Interviewer: How does a nanobody grip a largely helical surface where glutamates sit among leucines, prolines and aromatic rings? The target is a PRC-barrel domain-containing protein from Methylobacteriaceae.

Target sequence: MSDAHMTSAPSHPFIESSRVEGTAVYDANGKQIGVIKRLVIEKVNGNVAYAVTSFRKFIGGSSESHTIPWSYLHYDLGLQGYRTNITEEQLHNAPEFSRRDDHLISGQEWELLAEYYAGPL

Starting nanobody: DVQLVESGGGLVQPGGSLRLSCAASESIAGIRLLAWYRQGPGEQRELVAVISSRGITAYADSVKGRFTISRDNAKNMVYLLMSNLRPEDTAVYYCNRLGRTPWGQGTQVTVSS

Here is the predicted structure of the unmutated complex.
Amino acid sequence: MSDAHMTSAPSHPFIESSRVEGTAVYDANGKQIGVIKRLVIEKVNGNVAYAVTSFRKFIGGSSESHTIPWSYLHYDLGLQGYRTNITEEQLHNAPEFSRRDDHLISGQEWELLAEYYAGPL
Amino acid sequence: DVQLVESGGGLVQPGGSLRLSCAASESIAGIRLLAWYRQGPGEQRELVAVISSRGITAYADSVKGRFTISRDNAKNMVYLLMSNLRPEDTAVYYCNRLGRTPWGQGTQVTVSS
Repeated sequence: MSDAHMTSAPSHPFIESSRVEGTAVYDANGKQIGVIKRLVIEKVNGNVAYAVTSFRKFIGGSSESHTIPWSYLHYDLGLQGYRTNITEEQLHNAPEFSRRDDHLISGQEWELLAEYYAGPL
Repeated sequence: DVQLVESGGGLVQPGGSLRLSCAASESIAGIRLLAWYRQGPGEQRELVAVISSRGITAYADSVKGRFTISRDNAKNMVYLLMSNLRPEDTAVYYCNRLGRTPWGQGTQVTVSS
């Protein structure tokens, strides 16, 4: 049977949350574009809902915080970090509440953000 | 493809109310996110309010509790109801698909003390 997708399983399926903080984020081409600053965990069920991530702006050279739904960050064994298909354009146009470092987003804001990153209709 | 045309701006006194309208050239029923932005004199354009196709809304902190975004898919309209207006709300207001469509001419709101 073909197993063409069976190339990268984690050698250890768990990671401590403190180790996720500071882990690099890479774009689809394998270029580092940011780092995870912290995780936000659903209080009741314990699931990671999103990560607050610092992305480097090309223009100006500064970094910018972005709230990224966890489902858009995928661990890549080869890179030893998280890969995302989120584009610079999507980050640039993200709702302002998702770009504040100190903002814990509401359930309604969360739903909006999930729709945003799912793309235009 | 879709054109969004803003209207309803004007001069109002502080504490007053105003409703902005955004007319779409095509059906908005399938458009996931629609938003109002504003740009004050010498300021960067800022997101004021956003509404999803399911009616979920979010607002900038500066306008929360005073402004209400709504959409009427049957009429292909998006609205921004502004109440308790303040001089700092003076700006050109724009309707957009979260920066994904060309910016229109906007509609000027002036709150004069």

Designer: It has to cover greasy patches without stranding charges away from water. All structures and binding effects here are computed, not measured. Numbering runs sequentially along each chain, and each variant is built on the reference, the best design so far.

Interviewer: The binder's Arg97, in CDR3, grazes target Pro120. Up, down or flat: binding after Arg97Ile?

Designer: Up, in the prediction, so this becomes the reference. Ile97 also only grazes Pro120, but binder Arg32 gains a hydrogen bond to the target's Leu121 backbone, and binder Leu33 meets target Glu115. The benefit may be indirect.

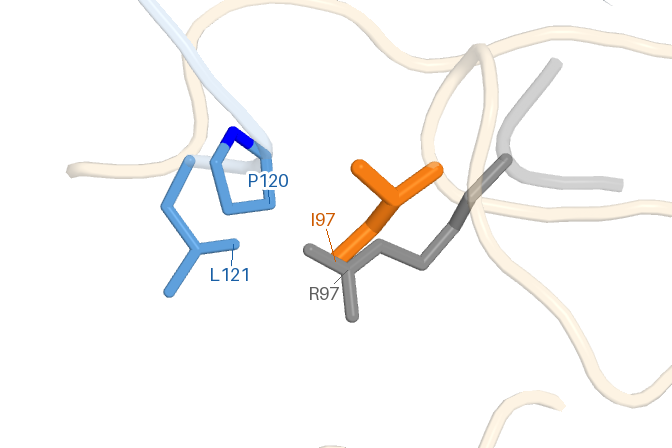
Arg97Ile near target Pro120 and Leu121, with the old side chain gray, the new one orange and target residues blue. Only one of the repeated predictions is pictured each time, with dashes for its possible hydrogen bonds; only those that persist from model to model count as bonds in the text.

Interviewer: In CDR1, Arg32 bonds to the target backbone at Gly119 and Leu121, while Leu33 rests on target Glu115 and Tyr116. Would Arg32Ile with Leu33Glu bind more strongly or weakly?

Designer: Far more weakly, as modelled, with no reliable bound arrangement. Losing those bonds or placing an acid beside Glu115 could each be responsible.

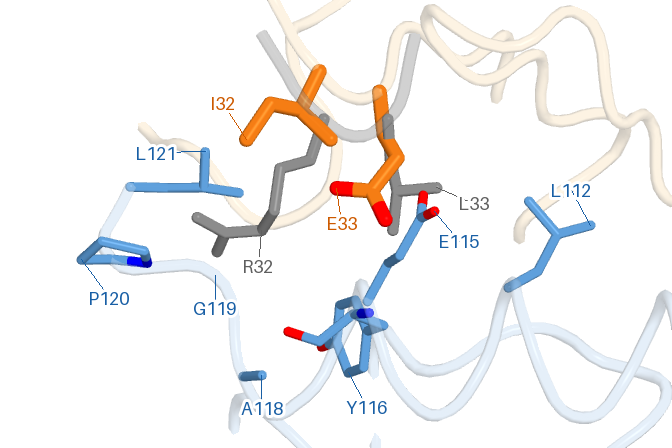
Arg32Ile and Leu33Glu near target Glu115, Tyr116, Gly119 and Leu121.

Interviewer: Binder Gly30 brushes target Leu121. Say whether Gly30Tyr raises binding when Arg32Glu also replaces the backbone-bonding arginine.

Designer: It doesn't; predicted binding falls steeply, and no dependable complex forms. Glutamate cannot donate arginine's hydrogen bonds, though tyrosine's bulk may also matter.

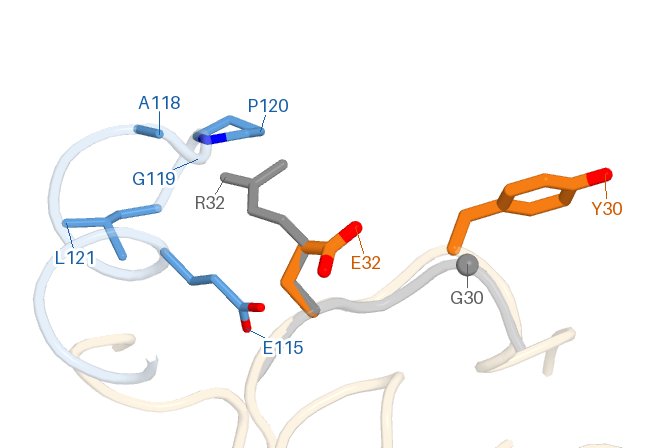
Gly30Tyr and Arg32Glu near target Glu115, Gly119 and Leu121.

Interviewer: CDR3's Leu98 lies against target Pro95 and Tyr116. Up, down or flat after Leu98Glu?

Designer: Far down, by prediction, with the binder's placement uncertain. Burying a charge against those rings is probably costly.

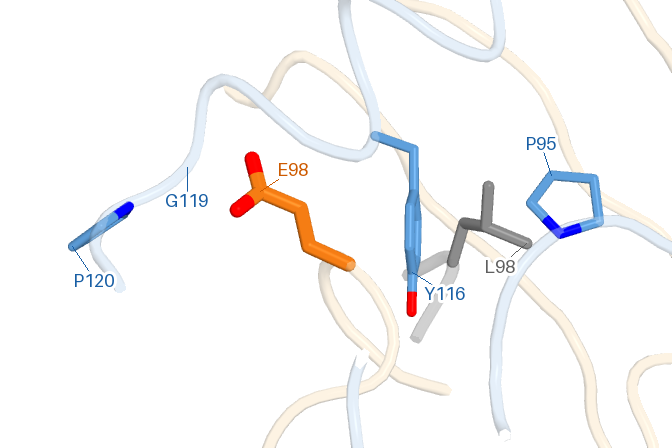
Leu98Glu near target Pro95 and Tyr116.

Interviewer: CDR2's Val50 just reaches target Leu112. Would Val50Trp make a stronger or weaker binder?

Designer: A much weaker one is predicted, with no convincing fit. There may be too little room for an indole.

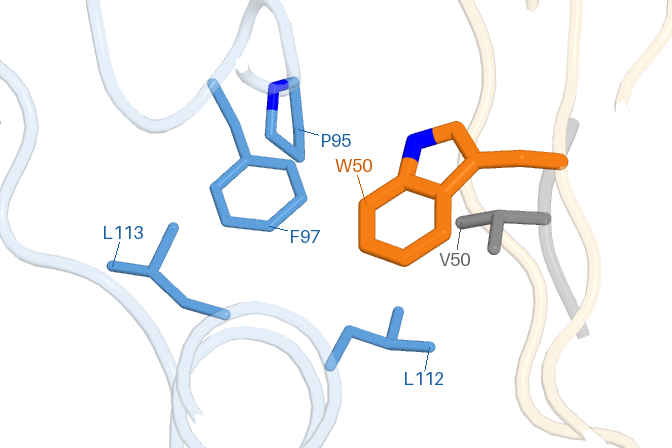
Val50Trp near target Pro95, Phe97 and Leu112.

Interviewer: Binder Leu98 contacts target Pro95 and Tyr116, and its neighbor Gly99 skims target Asn93 and Tyr116. Say whether Leu98Trp with Gly99His raises binding.

Designer: It doesn't; it lowers predicted binding. Trp98 keeps leucine's partners, His99 leans on Tyr116, and contacts appear with target Pro120. Those gains don't explain the decline.

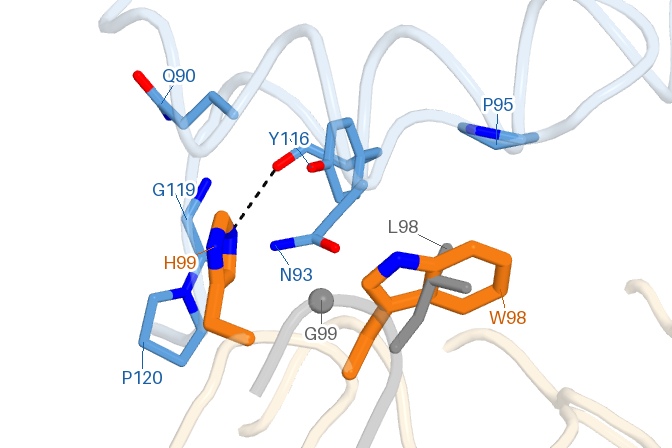
Leu98Trp and Gly99His near target Asn93, Pro95 and Tyr116.

Interviewer: And Leu98Phe alone, against the same Pro95 and Tyr116: up, down or flat?

Designer: Sharply down in the model, with no trustworthy placement. A rigid ring may fit poorly, though why the tryptophan pair suffers less is unclear.

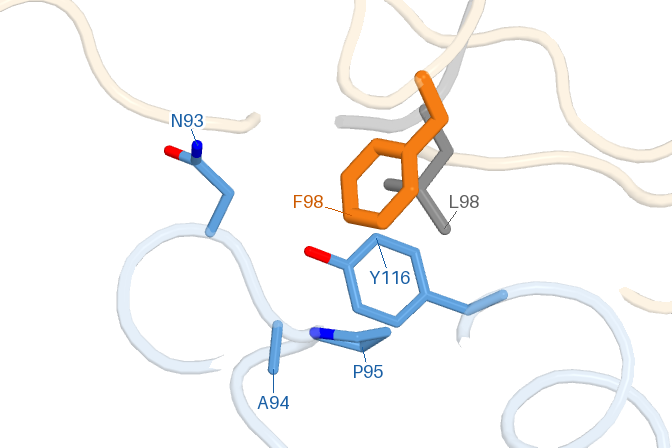
Leu98Phe near target Pro95 and Tyr116.

Interviewer: In CDR2, Ser52 lightly touches target Leu112 and Glu115, and Ile56 sits against target Gln108, Glu111 and Leu112. Stronger or weaker with Ser52Gln and Ile56Leu?

Designer: Much weaker, as computed, and the complex is uncertain. Glutamine's length or leucine's different branching might spoil the fit.

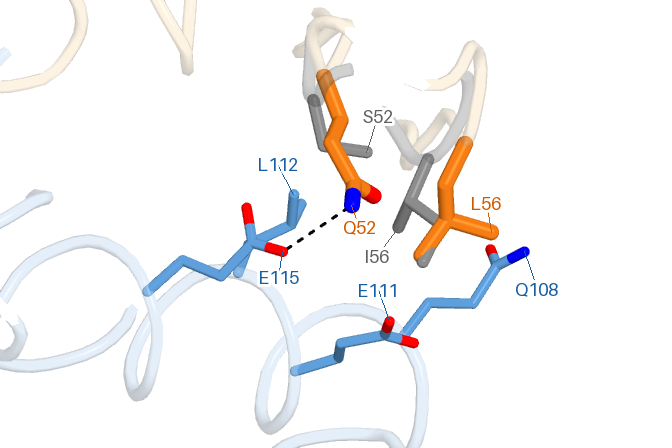
Ser52Gln and Ile56Leu near target Gln108, Glu111, Leu112 and Glu115.

Interviewer: Binder Leu33 covers target Glu115 and Tyr116. Say whether Leu33Asn raises binding.

Designer: It doesn't; expected binding drops. Asn33 only skims those residues and target Leu112. Small gains elsewhere apparently cannot replace leucine's nonpolar packing.

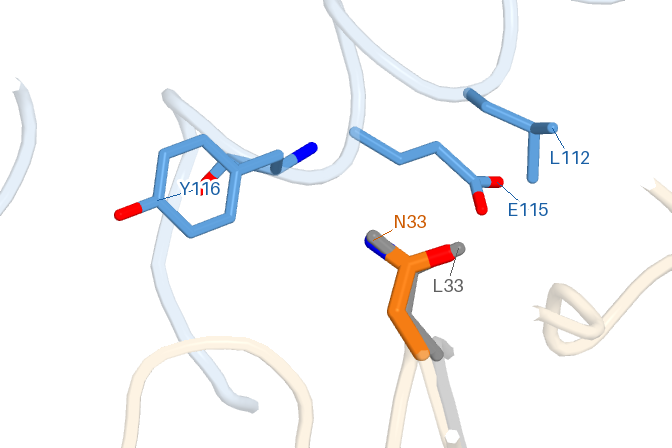
Leu33Asn near target Leu112, Glu115 and Tyr116.

Interviewer: Binder Ser52 scarcely reaches target Leu112 and Glu115. Up, down or flat after Ser52Asn?

Designer: Up, by prediction, and it joins Ile97 in the reference. Asn52 rests on Leu112 and hydrogen-bonds to Glu115. The amide's reach seems to outweigh losses elsewhere, including binder Arg54's salt bridge to Glu115.

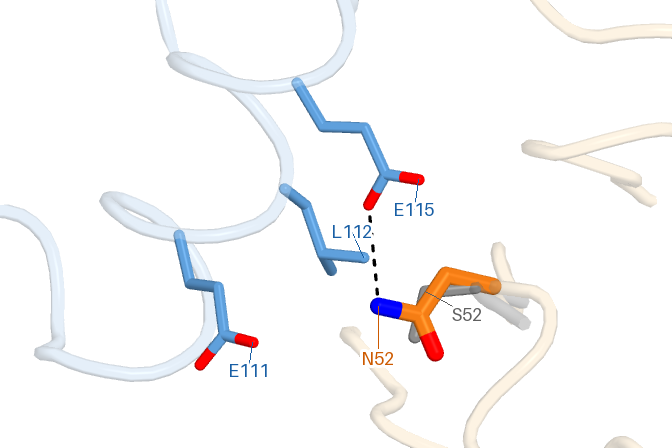
Ser52Asn near target Glu111, Leu112 and Glu115.

Interviewer: Binder Ile56 now presses on target Gln108 and Leu112. Would Ile56Glu be stronger or weaker?

Designer: Far weaker, as modelled, with no credible docking. It probably loses nonpolar contact while bringing negative charge to an acidic helix.

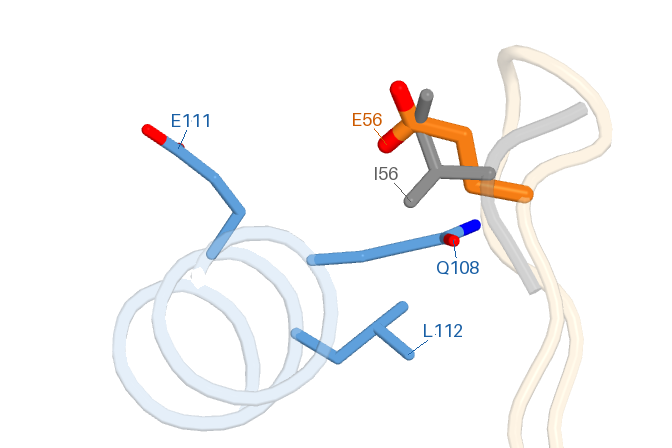
Ile56Glu near target Gln108, Glu111 and Leu112.

Interviewer: Ile56Gln replaces that same isoleucine, and Leu33Arg replaces the leucine on target Glu115 and Tyr116. Say whether the pair raises binding.

Designer: It doesn't; computed binding falls greatly, leaving no reliable arrangement. Arginine might seem suited to nearby acids, but losing two hydrophobic side chains plausibly costs more.

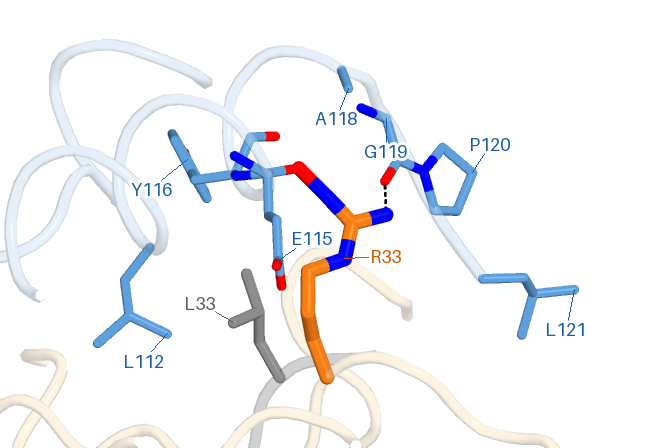
Leu33Arg near target Leu112, Glu115 and Tyr116.

Interviewer: In this reference, binder Arg32 forms a salt bridge with target Glu115 and bonds to the Gly119 backbone. Up, down or flat after Arg32Tyr?

Designer: Far down, in the prediction, without a settled placement. Tyrosine lacks the charge and multiple hydrogen-bond donors that likely suit this spot.

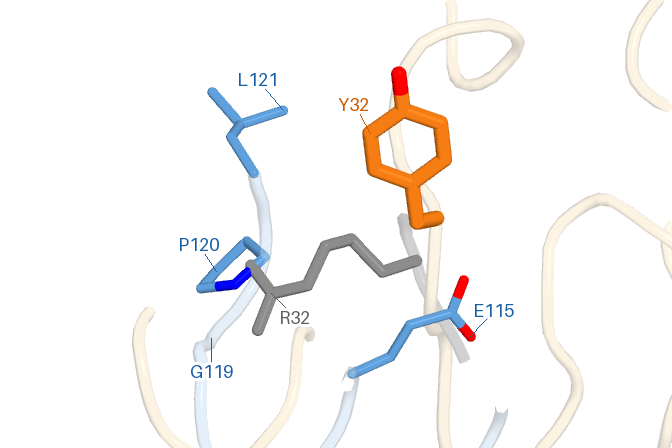
Arg32Tyr near target Glu115, Gly119 and Leu121.

Interviewer: Binder Leu98 rests on target Pro95 and Tyr116, while the binder's Arg100 has no steady partner. Stronger or weaker with Leu98Gly and Arg100Tyr?

Designer: Stronger, as predicted, and both enter the reference. The binder shifts, with Gly98 just grazing target Asn93 and Tyr116. Tyr100 hydrogen-bonds to target Gln90 and the Tyr116 backbone, and lies against Tyr116, Gly119 and Pro120. Framework Tyr37 and Gln44 gain contacts with target Asn93 and His92, respectively. Glycine may make room for the ring to settle, but neither change is tested alone.

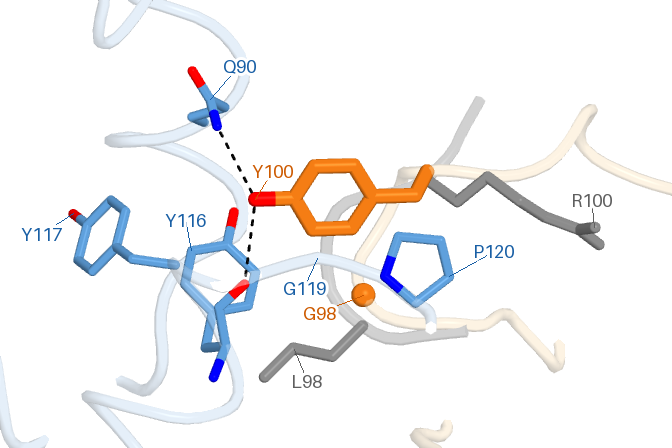
Leu98Gly and Arg100Tyr near target Gln90, Tyr116 and Pro120, with the old binder overlaid on the new pose.

Interviewer: Binder Asn52 now bonds to target Glu111 and Glu115 and contacts Leu112. Say whether reverting it, Asn52Ser, raises binding.

Designer: It doesn't; predicted binding drops steeply. Serine merely brushes Leu112 and Glu115, apparently too short to bridge the two acids.

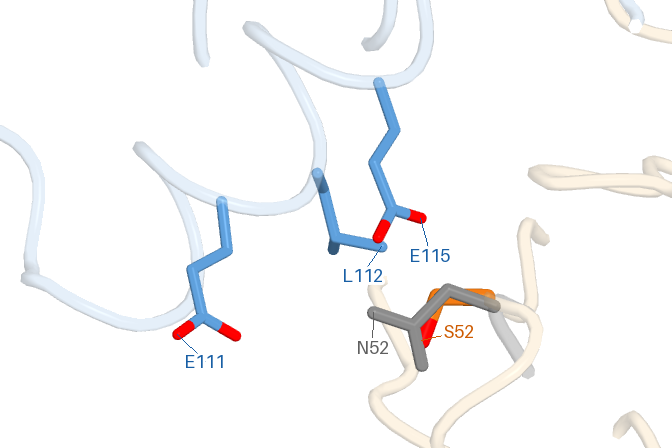
Asn52Ser near target Glu111, Leu112 and Glu115.

Interviewer: Binder Arg32 now holds the target backbone at Gly119 and Leu121. Up, down or flat after Arg32Ser?

Designer: Down, as modelled. Ser32 touches target Glu115, but binder Leu33 loses its contact there. Both backbone bonds vanish, which probably loosens the grip on the target's tail.

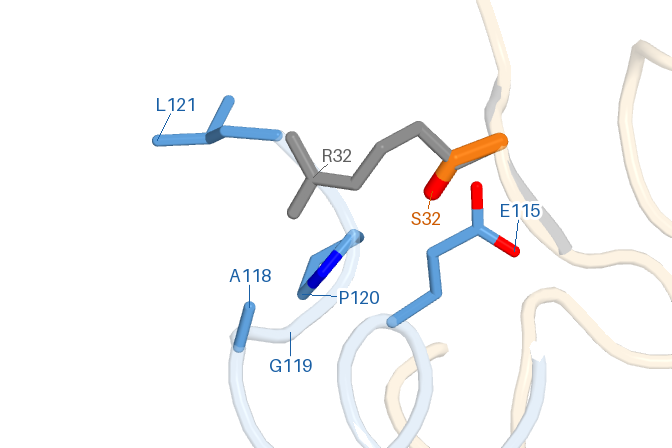
Arg32Ser near target Glu115, Gly119 and Leu121.

Interviewer: Would Asn52Thr, replacing the amide that bridges target Glu111 and Glu115, be stronger or weaker?

Designer: Much weaker, by prediction. Threonine sits against target Leu112 and Glu115 but bonds to neither acid, and contacts elsewhere rearrange. Packing alone seems insufficient here.

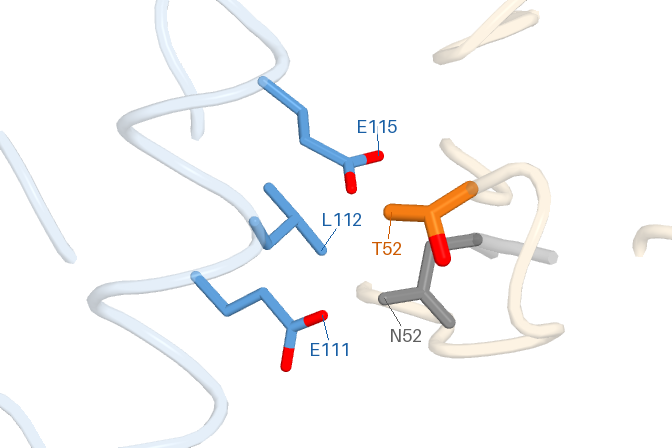
Asn52Thr near target Glu111, Leu112 and Glu115.

Interviewer: Asn52Ile replaces that same amide, and Tyr100Arg replaces the ring contacting target Gln90, Tyr116, Gly119 and Pro120. Say whether together they raise binding.

Designer: They don't; computed binding is far lower. Ile52 meets the helix without hydrogen bonds, and the new arginine keeps only Pro120. Both losses may contribute, despite binder Arg32 regaining its salt bridge.

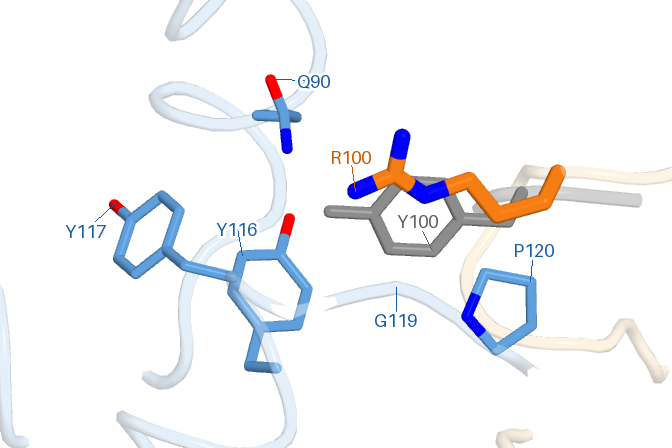
Tyr100Arg near target Gln90, Tyr116 and Pro120.

Interviewer: Which design comes out best overall?

Designer: The one carrying Ser52Asn, Arg97Ile, Leu98Gly and Arg100Tyr. It is predicted to bind far better than the start, with a confidently modelled interface.

Final sequence: DVQLVESGGGLVQPGGSLRLSCAASESIAGIRLLAWYRQGPGEQRELVAVINSRGITAYADSVKGRFTISRDNAKNMVYLLMSNLRPEDTAVYYCNIGGYTPWGQGTQVTVSS

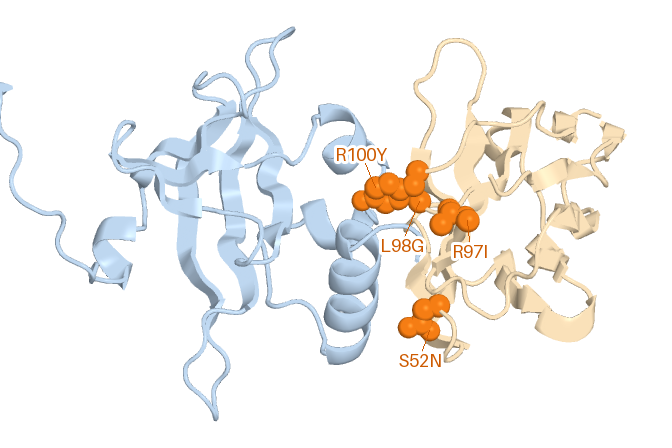
The final complex, with the target pale blue, the binder pale orange and side chains that differ from the start as orange spheres.

Interviewer: So what does this target want from a binder?

Designer: The predictions favor well-placed hydrogen-bond donors beside snug hydrophobic packing. Binder Asn52 bridges target Glu111 and Glu115, and binder Arg32 reaches the backbone of the target's tail. Aliphatic Leu33 and Ile56 cover the target helix around Leu112. In CDR3, they favor Ile97 against target Pro120, and Gly98 paired with Tyr100, whose ring packs by target Tyr116 while it also makes hydrogen bonds.

They disfavor replacing Arg32 or Asn52, polar or charged residues at binder positions 33 and 56, tryptophan at 50, and an acid or large ring at 98. Every variant that adds a glutamate is predicted to bind far worse, although some carry a second change that could share the blame.